A glutamate projects from a helix of the target, a bacterial GIY-YIG domain-containing protein, placing a negative charge beside a patch of valines and phenylalanines. A 77-residue minibinder is modelled across this helix and the neighbouring strands. All structures and effects described here are computed, with each outcome decided by prediction and none by experiment.

Target sequence: MSEWFVYLIRATDQSIYTGITTDVERRFNEHLNGRAGAKYFRGRRPEDVVFVEGGHDRSSASIREAQIKKLSRKHKLDLINA

Starting binder sequence: MLTLESAARAAERIAALPGRARFRVFEAFSRENFTPEERRAQWRWIARHGRVTGRVMARAIRRQARVVLGEEPEDEE

Structure prediction before any mutation:
């Protein structure tokens, strides 16, 4: 099975970005340098990865990503702090 | 220089940090001490876990250091 992660990044404006990837370190650095990163980071910078969840394939990571994206900021913070 | 002692110190620091801060410490140590191929192997091991806690990241540092230095992994021989 492919090795997929769900991850959350806190940005400079304190917002929480949700994504999936096969390589958390590569993806964080892509977001940081701006060229290959998500458009979300064009007006804000990633500060840190604050949540990582393994044990996924692409399909299950996508489902989990969608679930997390629907959470309020408070519930995302609850997930990060659990 | 990578040693079991430096890896143990990094692992202890990572385990003590809140989730919002430990990833950068983990990444910095791994980039300094492991090749890209070794980091991929490290993350393959991490991928077996659900929530990637500080304990998981700390164990990943210690485990990969033992592999790189030719020591037996903690979990198996």
């Amino acid at each position: 099975m492919s090795e997929w992660f769900v991850y959350l990044i806190r940005a400079t404006d304190q917002s929480i970005y949700t994504g999936i990837t096969t390589d958390v370190e590569r993806r964080f650095n892509e977001h940081l340098n701006g060229r290959a990163g998500a458009k979300y980071f064009r007006g804000r910078r990633p500060e840190d990865v604050v949540f990582v969840e393994g044990g996924h394939d692409r399909s299950s990571a996508s489902i989990r990503e969608a679930q997390i994206k629907k959470l309020s900021r408070k519930h995302k913070l609850d997930l990060i702090n659990a | 220089m990578l040693t079991l002692e430096s890896a143990a110190r990094a692992a202890e620091r990572i385990a003590a940090l809140p989730g919002r801060a430990r990833f950068r410490v983990f990444e910095a140590f791994s980039r300094e001490n492991f090749t890209p191929e070794e980091r991929r192997a490290q993350w393959r091991w991490i991928a077996r876990h659900g929530r990637v806690t500080g304990r998981v990241m700390a164990r990943a540092i210690r485990r990969q250091a033992r592999v790189v230095l030719g020591e037996e992994p903690e979990d198996e021989e």

The glutamate is target E25, which initially forms a salt bridge with binder R39 and a hydrogen bond with binder W43, both on helix 3. Binder helix 2 presents F23 and E27 to the same target helix, while the loop after helix 3 runs along the target strand that carries F51. Each candidate is made from, and compared with, the best design so far, called the working design.

The first candidate combines H49N and G50L where binder helix 3 gives way to the loop. Both original residues form backbone hydrogen bonds with target G54, and H49 also with target G55. This variant is predicted to bind far less tightly than the working design and is set aside. It cannot be placed reliably on the target, so its contacts are unknown. Glycine may allow a backbone shape that leucine resists, but the effects of the two substitutions cannot be separated.

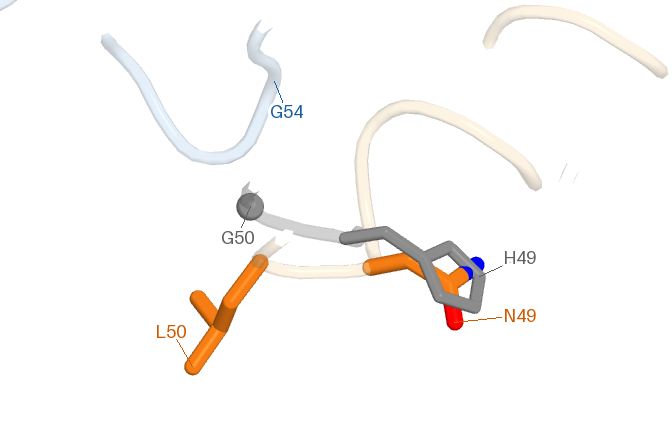
Binder H49N and G50L, laid onto the earlier pose near target G54, with old side chains in gray, new ones in orange and the target in blue. Only one of the repeated predictions is pictured each time, with dashes for its possible hydrogen bonds; a bond that most other predictions lack is treated as absent in the text.

E27F replaces a glutamate on binder helix 2 that lies against target E25 and hydrogen-bonds to target N29. The modelled interaction benefits greatly, and the candidate becomes the working design. F27 rests on target E25 and V49, while binder F23 leaves target V24, E25 and F28 for V50, F51 and V52. The gain plausibly comes from removing a negative charge beside E25 and covering nonpolar surface.

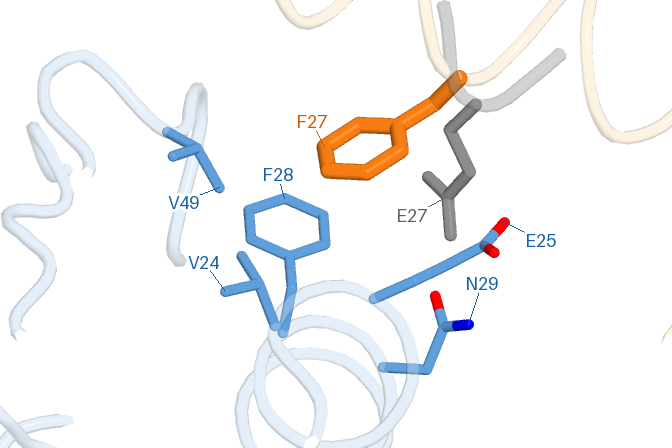
Binder E27F with target V24, E25, F28, N29 and V49.

F23Y adds a hydroxyl to the binder ring that now lies across target V49, V50, F51 and V52. The variant's predicted grip is much looser than before, so F23 stays. Y23 keeps those neighbours and hydrogen-bonds to the backbone of target V52, but binder F27 loses target E25 and binder R51 loses its bond to target I80. Accommodating a polar group here may cost more than the new bond returns.

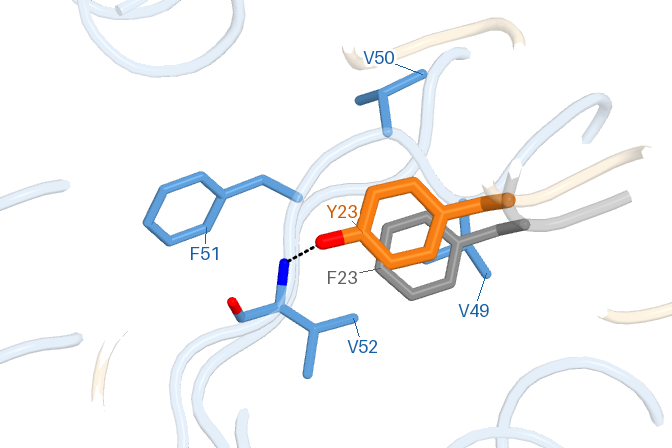
Binder F23Y with target V49, V50, F51 and V52.

F27K puts a positive charge in place of the binder ring that meets target E25 and V49. Taken alone, this substitution is expected to weaken binding greatly, and it is not kept. K27 hydrogen-bonds to target N29 without forming a salt bridge to E25, and binder F23 withdraws from target V50, F51 and V52. Position 27 seems to need nonpolar surface more than a charge of either sign.

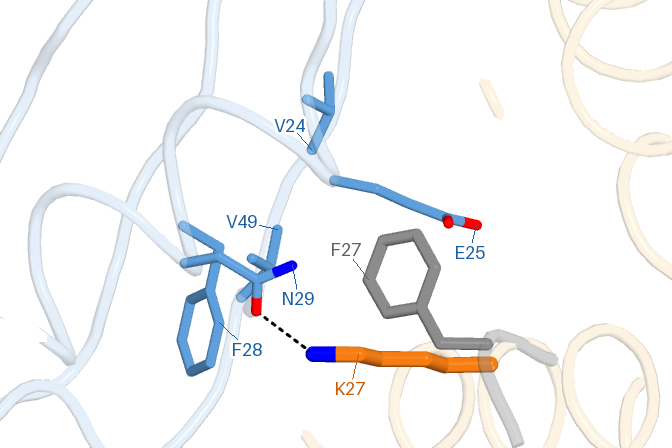
Binder F27K with target V24, E25, F28, N29 and V49.

I46A and H49L both alter binder helix 3, where I46 grazes target F5 and H49 makes backbone hydrogen bonds with target G54 and G55. The computed interaction suffers badly, and neither substitution is retained. Neither new residue holds a stable contact, and binder A47 loses target E3, although binder W43 gains target V52. The end of the helix may be less well seated, through either change or both.

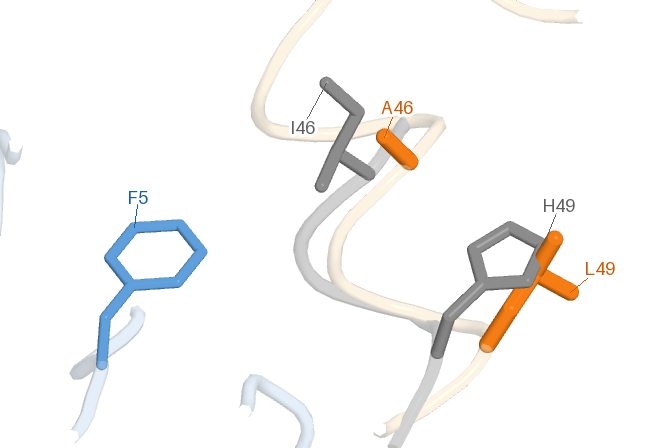
Binder I46A and H49L with target F5.

V52M lengthens a binder loop residue that meets the target's own V52 through both side-chain contact and backbone hydrogen bonding. The modelled grip is far looser, and valine is kept. The binder shifts, with M52 lying against target V49 and V50 and pairing with the V50 backbone. A short, β-branched valine probably supports an extended backbone along this strand better than a flexible methionine does.

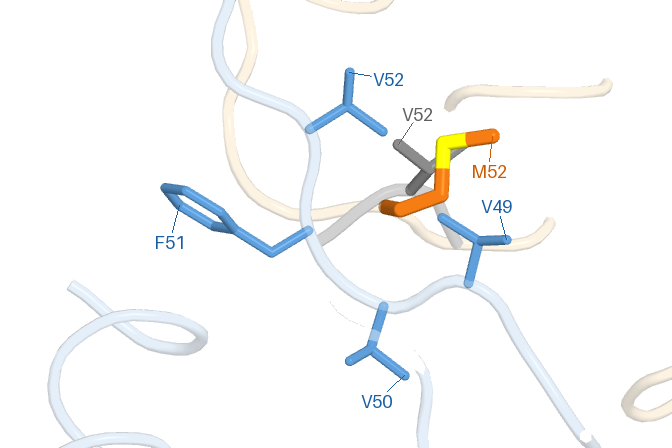
Binder V52M with target V49, V50, F51 and V52, the old binder laid onto the new pose.

F27N exchanges the binder ring against target E25 and V49 for a small amide. This variant is predicted to bind much less tightly than the working design and is discarded. No dependable bound arrangement emerges from which to read contacts. Because asparagine is neutral, the result suggests that removing the original charge is insufficient without a nonpolar replacement.

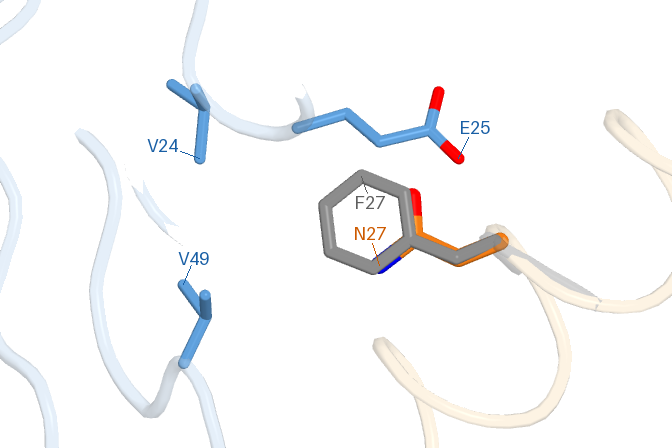
Binder F27N, laid onto the earlier pose, with target V24, E25 and V49.

R51K changes a binder loop arginine that rests on target F51 and, in the working design, hydrogen-bonds to the backbone of target L79 and I80. The predicted interaction benefits, and R51K is carried forward alongside F27. K51 still rests on target F51 and bonds to the backbone of L79 and A82, while binder W43 gains target V52. The compact amine may fit the carbonyls at the end of the target's C-terminal helix better than a broad guanidinium group.

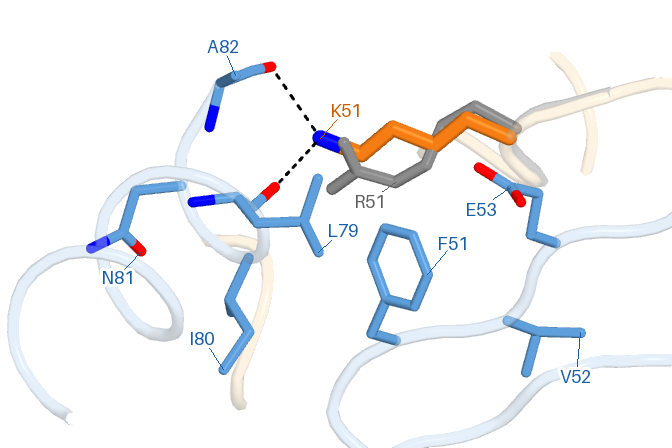
Binder R51K with target F51, V52, E53, L79, I80, N81 and A82.

A15E introduces a charge on binder helix 1, where alanine has no persistent contact with the target. The computed grip is about as tight as before, and the working design is unchanged. E15 also stays clear of the target, which probably explains why it matters so little.

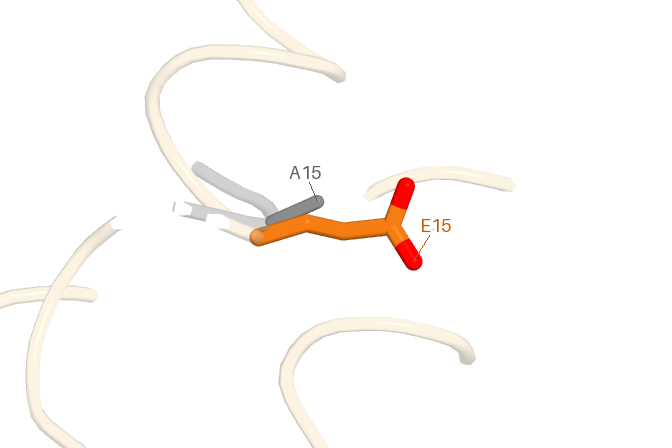
Binder A15E, with no target residue near enough to be drawn.

F27L and Q42M are made together. Binder F27 lies against target E25 and V49, whereas Q42, on helix 3, has no lasting target contact. The variant is expected to bind more tightly, and both substitutions enter the working design. In a shifted pose, L27 meets target E25 and F28, and M42 just brushes E25. Binder F23 trades target V50, F51 and V52 for F28 and D48, and binder R20 reaches target E47. Leucine may preserve nonpolar contact while letting helix 2 settle differently, although neither substitution can be credited separately.

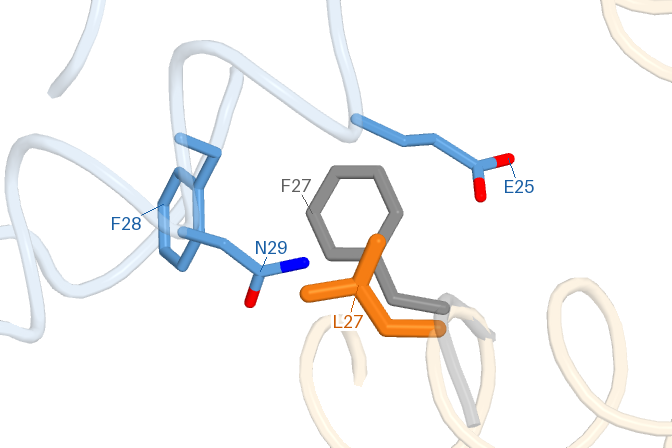
Binder F27L with target E25, F28 and N29, the old binder laid onto the new pose.

R31K replaces an arginine on binder helix 2 that only skims target N29. The modelled interaction is essentially unaffected, and R31 remains. K31 makes no stable target contact, consistent with a peripheral position where either flexible, positive side chain serves.

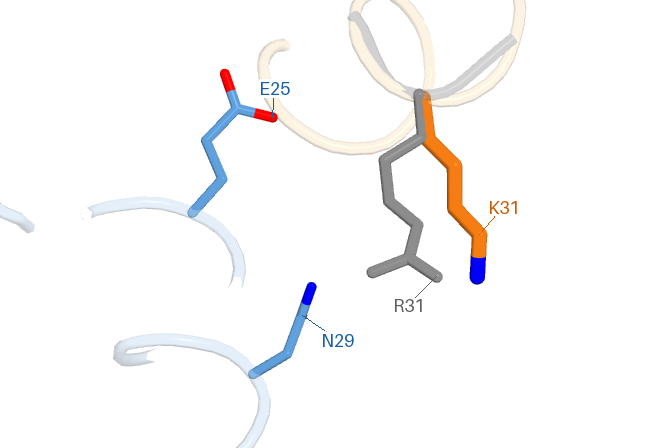
Binder R31K with target E25 and N29.

F23W and R31N come together on binder helix 2, where F23 now sits against target F28, D48 and V49 and R31 lightly touches target N29. The predicted grip is much looser, and the pair is dropped. The binder moves, placing W23 on target V49, V50 and V52 and leaving N31 at the fringe of E25. Binder L27 loses target F28, and binder R20 approaches the like-charged target R10, though binder R24 gains a salt bridge to target D48. The larger indole may displace the helix, but R31N could also contribute.

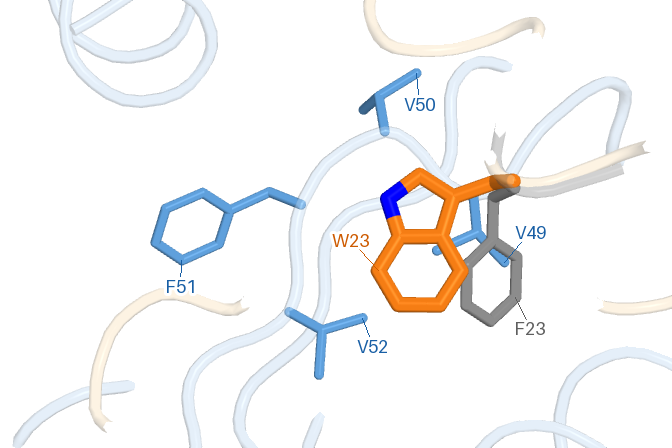
Binder F23W with target V49, V50, F51 and V52, the old binder laid onto the new pose.

R31Y places an aromatic ring at the binder position that skims target N29. On its own, it is predicted to make binding far weaker and is not adopted. Y31 lies against target E25 and hydrogen-bonds to N29, while binder W43 gains target F5 and binder F23 loses target D48. These contacts do not readily explain the result. One possibility is that the positive charge shared by arginine and lysine is useful near E25.

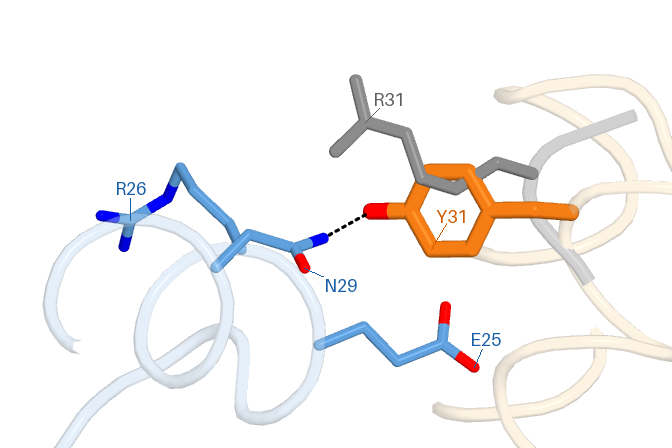
Binder R31Y with target E25, R26 and N29.

R39S shortens a residue on binder helix 3 that now leans on target E25. The computed interaction suffers greatly, so arginine is retained. S39 hydrogen-bonds to E25, but the pose changes. Binder F23 leaves target F28 and D48 for V52, and binder R24 pairs with target D48 while nearing the positive target R10. The reach and charge of R39 may help to orient the binder in a way that serine cannot.

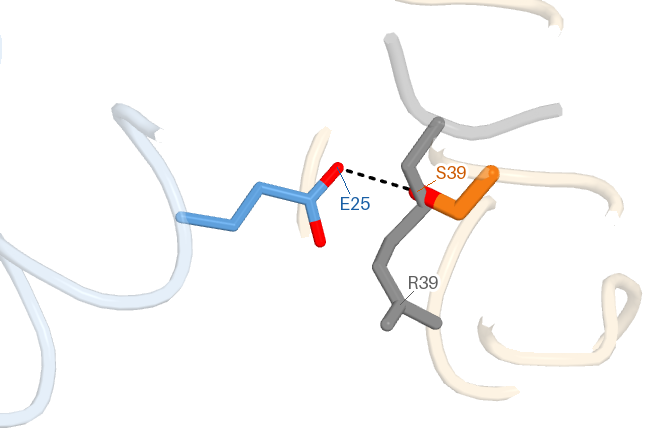
Binder R39S with target E25.

K51R restores the original binder residue where lysine now touches target I80 and hydrogen-bonds to N81. The modelled grip is far looser than before, and K51 stays. R51 returns to target F51 and the I80 backbone as the binder shifts, separating binder R20, F23 and W43 from target E47, D48 and V49, respectively. Lysine is thus preferred in both backgrounds, possibly because the bulkier arginine needs a placement that suits the rest of the interface less well.

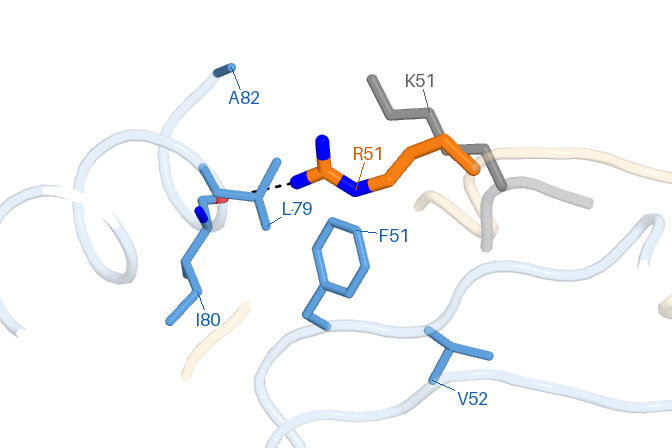
Binder K51R with target F51, V52, L79, I80 and A82, the old binder laid onto the new pose.

R44E and K51Y replace positive residues on binder helix 3 and the following loop. R44 forms a salt bridge with target E3, and K51 engages target I80 and N81. The variant is expected to bind much less tightly and is not carried forward. E44 touches target F5 but sits near the like-charged E3, while Y51 makes only glancing contact with target V50, F51 and I80. Charge repulsion and the loss of the lysine's hydrogen bond are both plausible causes, in unknown proportion.

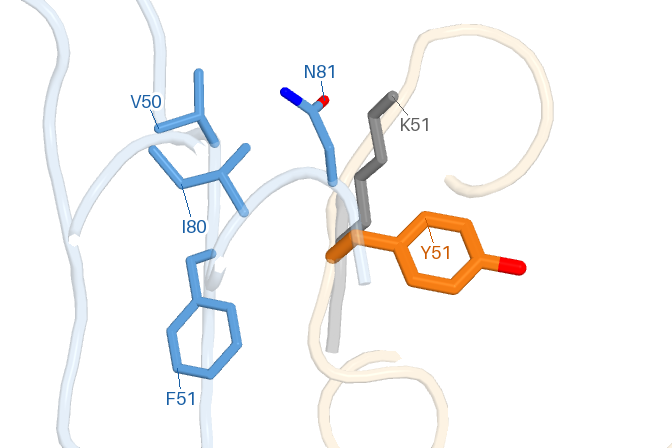
Binder K51Y with target V50, F51, I80 and N81.

The best design overall carries E27L, Q42M and R51K, with position 27 reached by way of phenylalanine. Its interface is modelled with confidence, and it is predicted to bind far more tightly than the starting design.

Final binder sequence: MLTLESAARAAERIAALPGRARFRVFLAFSRENFTPEERRAMWRWIARHGKVTGRVMARAIRRQARVVLGEEPEDEE

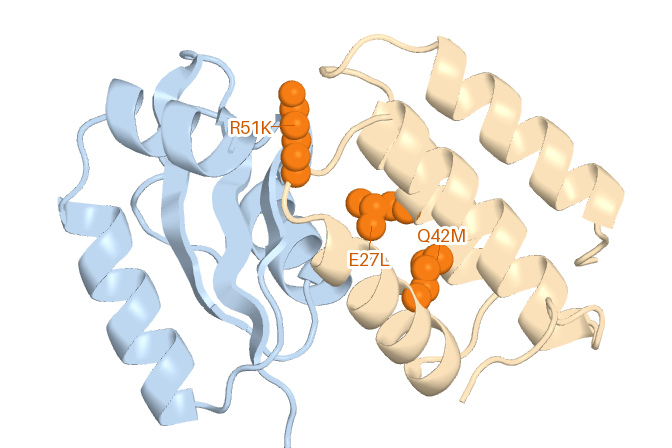
The whole final complex, with the target in pale blue, the binder in pale orange and the side chains that differ from the start as orange spheres.

The predictions favor a binder that covers the target's nonpolar surface around F28 and V49 with hydrophobic side chains of suitable size: phenylalanine at position 23, and phenylalanine or leucine at 27, the latter tested only with M42. Around target E25, the preferred design retains binder R39 and a flexible positive residue at 31, while binder R44 pairs with target E3. Binder W43 links E25 to the target's nearby valines, although it is never varied. In the binder loop, the predictions favor lysine at 51 toward the target's C-terminus and valine at 52 for pairing with the strand, with I46, H49 and G50 left intact on the evidence of paired substitutions.

They disfavor charged or small polar residues at binder position 27, tyrosine at 23 or 31, serine at 39 and methionine at 52. Tryptophan at 23, glutamate at 44 and tyrosine at 51 are also suspect, though each appears only with another change. A new hydrogen bond is a poor guide on this surface, since Y23, K27, Y31 and S39 each form one while other contacts are lost and predicted binding falls sharply.